# Side-chain swaps in a minibinder for a phage tail tube protein

A tryptophan sits among leucines, valines and a tyrosine on a phage tail tube protein from Actinomycetes. Together they form a greasy patch of strands and loops, the site for a 66-residue minibinder.

The target, possibly one domain of the full protein: MLRNIPVLLEGYKLQVSEEPTMKTRQDEHGNEVVATDYHGATQYVVSLFAKPLDENGKARGKGEEIKVTLETEPEEIEDGTRVELINPRVSHWQNDFGNGTTSGLSWKATGIKPVR

The starting binder: DNEGDVITFEELHDFMEEFLDANDKGEVDSLTRDAKSGYVVTFTREQAPEFREFKKHAEKFMGRNQ

Predicted structure:
């Protein structure tokens, strides 16, 4: 299984589509609580719109929204800000479920910062 | 110096595609790519079905619709 594979995202434009917030989960009672890592540190999540770029810097397609789990608390970053990720890693998840297989990519990064 | 320490997302996809092609032809049971940072990516025959699913998502992310 592909887990936390470090990759460079050269040739992609990343733009905030939802500002960073604390990551949440449901506890055993259905209550929404803050997600923490193994050490008890708060996890954050940001939504980015990722567009692949051609050699001229022009978008190669419509792009797609991704959610990135951040390992450190991000600075305040407004919607629409162009950003880059610090130490991005990609994972592939797959679930075999009754009628077939579902799968996708998930993203983590050490942090996030505005471009410029 | 971080310039050769990590592969690009496209390089990860291309390496996996190389593995899948060789595996489909029965030419390899495993393939390993060693990054300069000491990170090692190893693909095995057992993982091939998962890698075919990853390839679909990767091509979408790269703006390839094939």
């Amino acid at each position: 299984m592909l887990r936390n594979i470090p990759v460079l995202l050269e040739g992609y434009k990343l733009q905030v589509s939802e500002e960073p917030t604390m990551k949440t989960r449901q506890d055993e009672h259905g209550n929404e609580v803050v997600a923490t890592d193994y050490h008890g540190a708060t996890q954050y999540v940001v939504s980015l719109f990722a567009k692949p770029l051609d050699e001229n810097g022009k978008a190669r397609g419509k792009g797609e929204e991704i959610k990135v789990t951040l390992e450190t608390e991000p600075e305040e970053i407004e919607d629409g800000t162009r950003v880059e990720l610090i130490n991005p890693r990609v994972s592939h998840w797959q679930n075999d479920f009754g009628n077939g297989t579902t799968s996708g990519l998930s993203w983590k990064a050490t942090g996030i910062k505005p471009v410029r | 110096d971080n310039e050769g320490d990590v592969i690009t997302f496209e390089e990860l996809h291309d390496f996996m595609e190389e593995f899948l092609d060789a595996n489909d032809k029965g030419e390899v049971d495993s393939l390993t790519r060693d990054a300069k940072s000491g990170y090692v990516v190893t693909f095995t025959r057992e993982q091939a079905p998962e890698f075919r699913e990853f390839k679909k998502h990767a091509e979408k992310f790269m703006g390839r619709n094939q």

Every structure and binding outcome here was predicted by computer, and none was measured.

In the starting model, that tryptophan, W107, met binder F9 from helix 1 and F61 from helix 2. Binder residues 6 to 8 ran alongside the target's N-terminal loop, while M16, F51 and F54 gathered around target L2. Each step made one swap in the template, the best binder so far.

## Step 1: E53->S

Predicted affinity decreased sharply. On helix 2, E53 had only grazed target H92, Q94 and S103, yet with serine the binder could not be placed reliably. Such light contacts did not explain the loss.

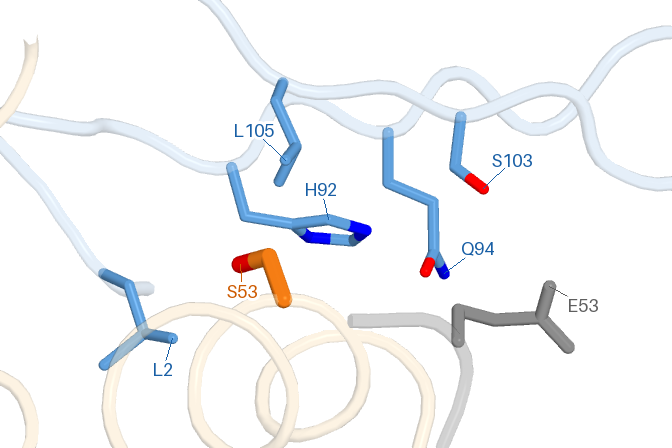
E53->S on the earlier pose, with the old side chain gray, the new one orange and target residues, including H92, Q94 and S103, blue. Dashes in these pictures mark polar contacts in a single prediction; the text counts only contacts that most of the models share.

## Step 2: K60->F

This swap was predicted to be very damaging. K60, on helix 2, had brushed target E64, and the variant had no dependable binding position. Losing a favorable charge pairing may have contributed.

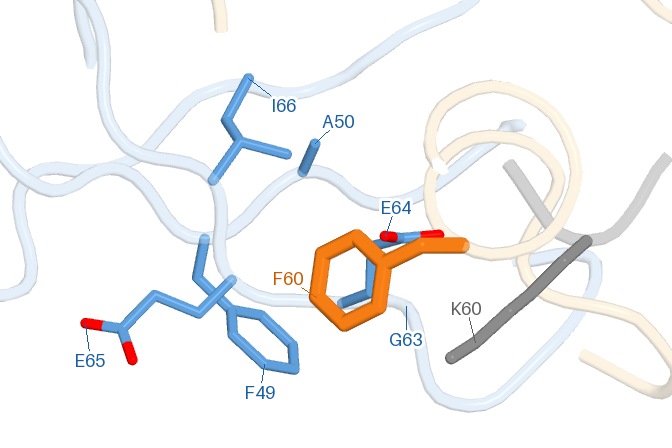
K60->F on the earlier pose, near target A50, E64 and I66.

## Step 3: D5->K

Predicted affinity increased greatly, and this became the template. In the binder's opening loop, D5 had made no lasting contact, and K5 only skimmed target P6. Elsewhere, binder I7 gained a backbone hydrogen bond with P6 and E53 bonded to target S103, while F9 lost its backbone bond with target L8. The benefit of reversing the charge was probably indirect.

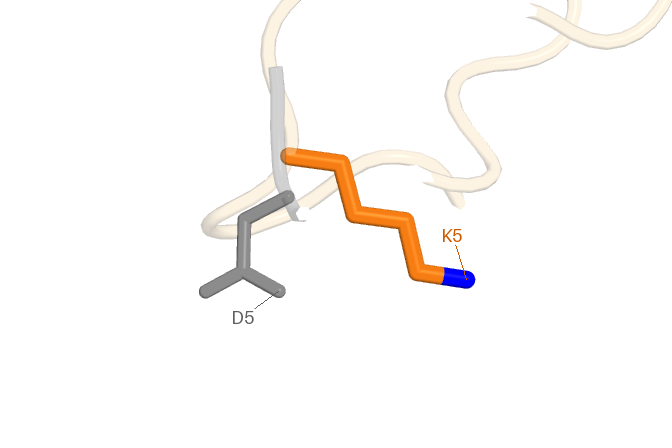
D5->K, with no target residue close enough to draw.

## Step 4: E53->S

With K5 in place, serine was again predicted to be severely damaging. It removed the glutamate that now hydrogen-bonded to target S103, and no convincing complex emerged. That bond could not be the whole reason, since step 1 had no such bond to lose.

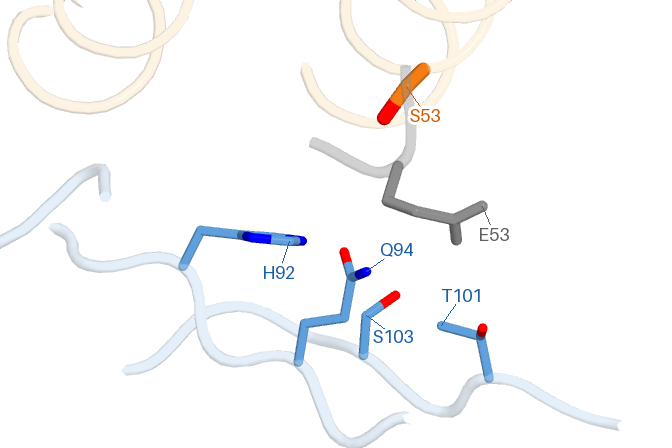
E53->S on the earlier pose, near target H92, Q94 and S103.

## Step 5: Y39->F

Removing this hydroxyl from binder strand 2 decreased predicted affinity steeply. The ring kept target P6 and added I5, but binder I7 lost its backbone bond with P6, and E50 let go of target H92. Those losses may have outweighed several gains elsewhere.

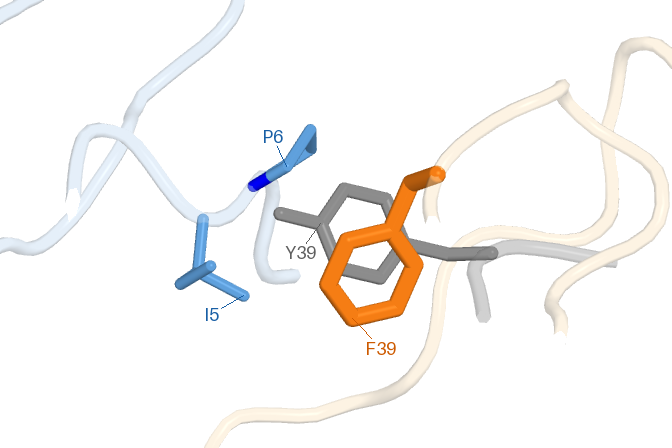
Y39->F beside target I5 and P6, with the old binder laid onto the new pose.

## Step 6: M62->R

Arginine late in helix 2 was predicted to be damaging. Methionine had lightly touched target Y12, P52 and R60, and arginine kept only the first two, perhaps repelled by R60. Binder F9 also lost its packing against target V90.

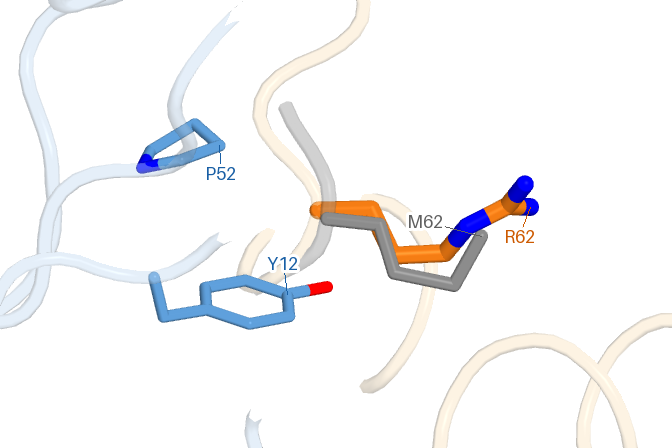
M62->R near target Y12 and P52.

## Step 7: F9->I

Predicted affinity increased, and I9 joined K5 in the template. Phenylalanine had pressed against target V7, V90, L105 and W107, whereas isoleucine made only glancing contacts in that area. A smaller hydrophobic side chain may have fitted with less strain, though the contacts alone did not explain the gain.

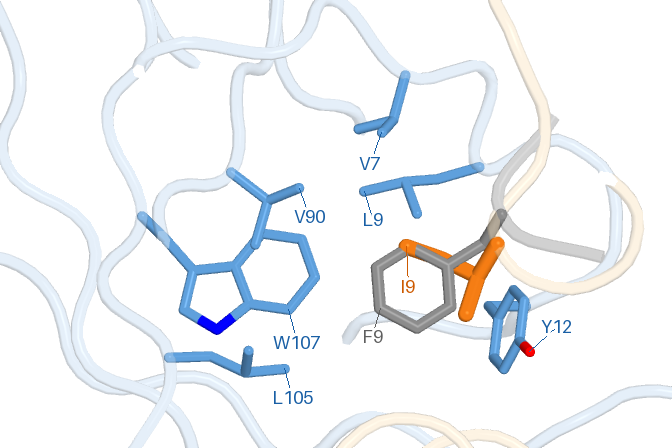
F9->I among target V7, V90, L105 and W107.

## Step 8: K60->Y

A large decrease in predicted affinity followed. K60 now rested against target E64, and tyrosine left the binder's placement uncertain. As in step 2, an aromatic ring seemed a poor substitute for a positive charge beside an acid.

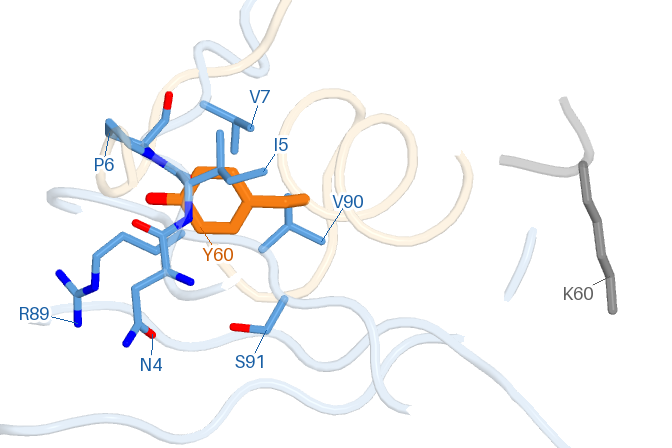
K60->Y on the earlier pose, with target I5, P6, V7 and V90 among the residues drawn.

## Step 9: E53->Q

Glutamine was predicted to be tolerated, and the template stayed as it was. The amide kept glutamate's hydrogen bond to target S103, suggesting that the negative charge was dispensable.

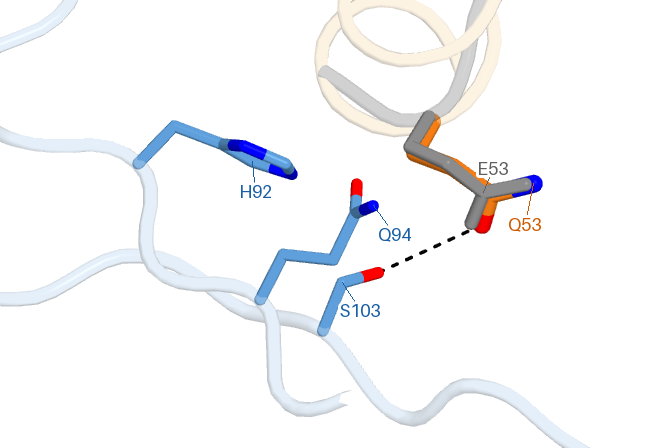
E53->Q beside target H92, Q94 and S103.

## Step 10: E53->T

Predicted affinity held about level, so the swap was not kept. The shorter threonine gave up the hydrogen bond to target S103 for bonds to H92 and Q94, apparently an even trade.

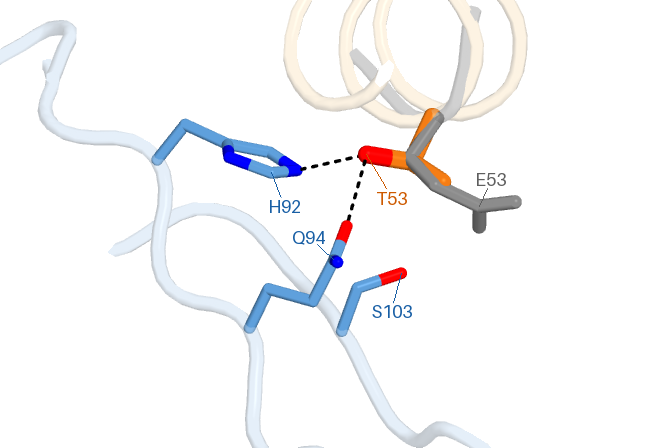
E53->T near target H92, Q94 and S103.

## Step 11: E53->S

This time serine was predicted to be advantageous, and it entered the template. It kept the bond to target S103 and both bonded to and nestled against H92, which lost its hydrogen bond with binder E50. Bridging those two polar residues may have helped. Only F9->I separated this variant from that of step 4, so serine's effect depended on a residue in the other helix.

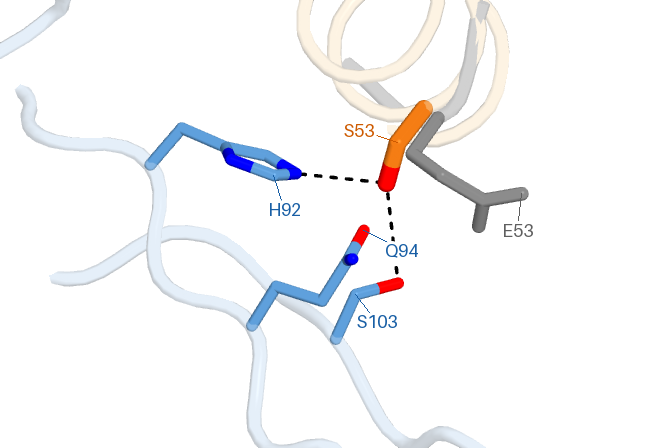
E53->S with target H92, Q94 and S103.

## Step 12: Y39->I

Predicted affinity decreased markedly. Tyrosine had leaned on target P6, which isoleucine scarcely reached. A short, branched side chain may have been unable to cover the proline ring.

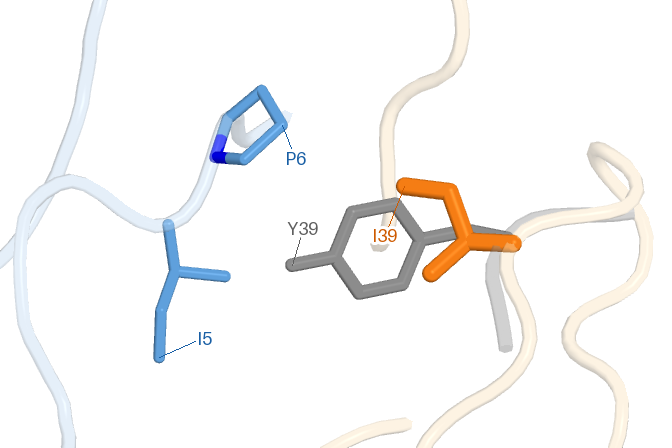
Y39->I beside target I5 and P6.

## Step 13: F54->Y

Adding a hydroxyl here was predicted to be highly damaging. On helix 2, F54 had sat among target L2, H92 and L105, but tyrosine lay against I5 instead. The largely greasy pocket probably could not accommodate the polar tip.

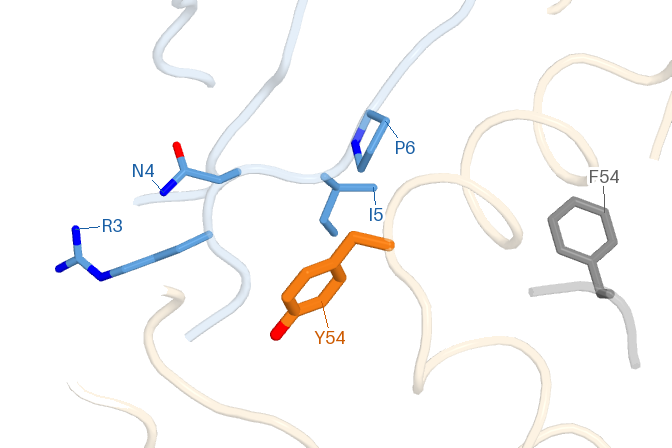
F54->Y near target R3, N4, I5 and P6, with the old binder laid onto the new pose.

## Step 14: E10->F

The swap brought a steep decrease in predicted affinity. E10, on helix 1, had lain against target Y12 and hydrogen-bonded to it, while the variant gave no trustworthy complex. Phenylalanine's side chain cannot make that bond, a plausible cause.

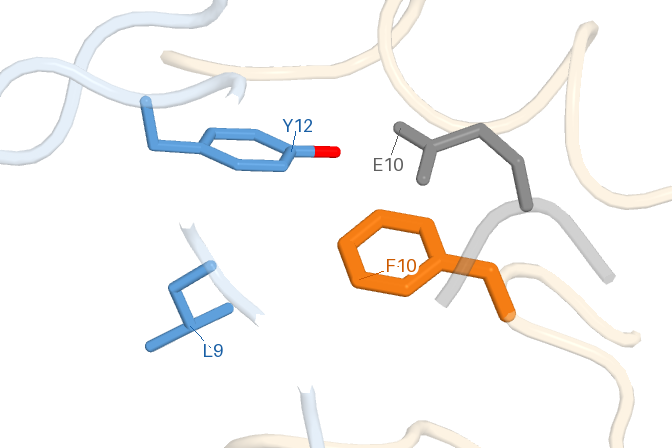
E10->F on the earlier pose, near target L9 and Y12.

## Step 15: Y39->M

Methionine was predicted to be tolerated, though the template retained tyrosine. Contact with target P6 persisted, and binder I9 and F54 gained packing against target W107 and V90, respectively. A long, flexible chain could apparently stand in for the ring.

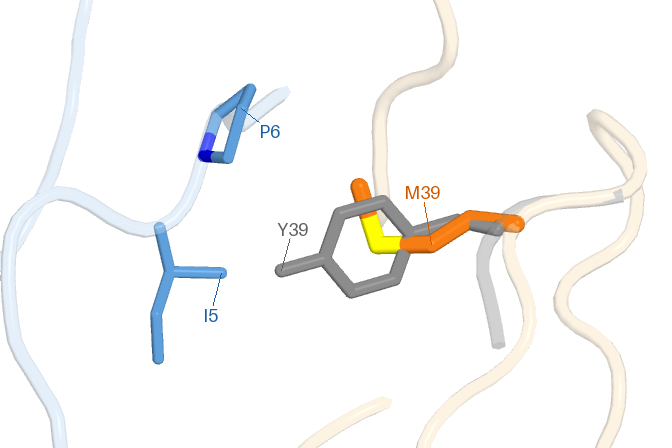
Y39->M beside target I5 and P6.

## Step 16: E50->Q

Predicted affinity was essentially unchanged, and E50 stayed. On helix 2, glutamine kept target L2 but lost H92. Binder M16 also lost L2, while F43 and F51 picked up target M1, perhaps in compensation.

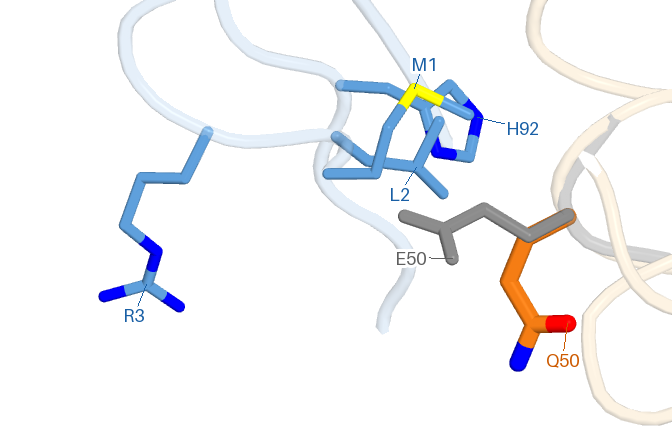
E50->Q near target M1, L2 and H92.

## Step 17: Y39->L

Leucine decreased predicted affinity, though less than isoleucine had. Like tyrosine and methionine, it sat against target P6, so the contacts offered no clear explanation.

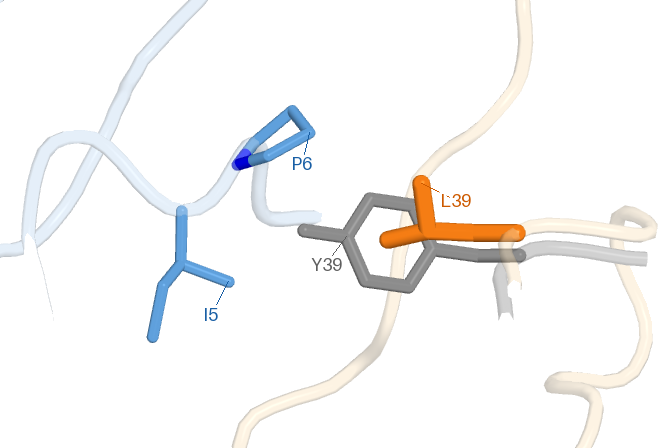
Y39->L next to target I5 and P6.

## Step 18: E50->F

Phenylalanine was predicted to be damaging. It held target H92 but lost L2, and binder L12 and M16 parted from target I5 and L2, respectively. Since glutamine had been tolerated, bulk or lost polarity seemed a likelier cause than lost charge.

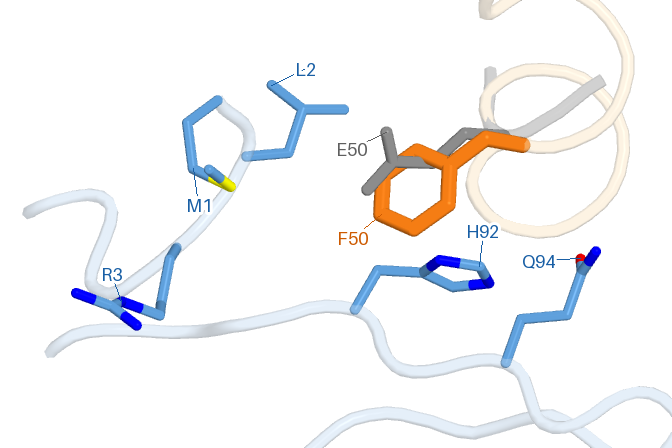
E50->F near target M1, L2, H92 and Q94.

## The best design: D5->K/F9->I/E53->S

The last template ranked highest, with a confidently modelled interface and far greater predicted affinity than the start.

Its sequence: DNEGKVITIEELHDFMEEFLDANDKGEVDSLTRDAKSGYVVTFTREQAPEFRSFKKHAEKFMGRNQ

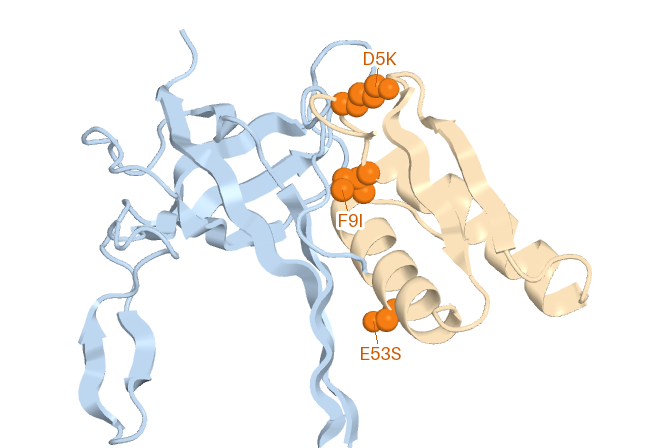
The whole complex, with the target pale blue, the binder pale orange and the D5->K/F9->I/E53->S side chains as orange spheres.

## What this target wants from a binder

The predictions favored backbone pairing between binder I7 and target P6 and L8, supported by hydrophobic packing. Binder M16, F51 and F54 covered target L2, while F61 lay against target L9, Y12 and W107. Polar partners completed the interface: binder E10 for target Y12, K60 for target E64, and H57 for target S103.

On the binder, the models preferred lysine to aspartate at position 5 and isoleucine to phenylalanine at 9. With both present, they favored a small serine at 53, bridging target H92 and S103. Position 39 did best with tyrosine or methionine against target P6, and position 50 with glutamate or glutamine.

The predictions argued against aromatic rings at binder positions 10, 50 and 60, tyrosine at 54, arginine at 62, and phenylalanine, isoleucine or leucine at 39. They also favored judging each swap in context, since serine at 53 helped only once position 9 had changed.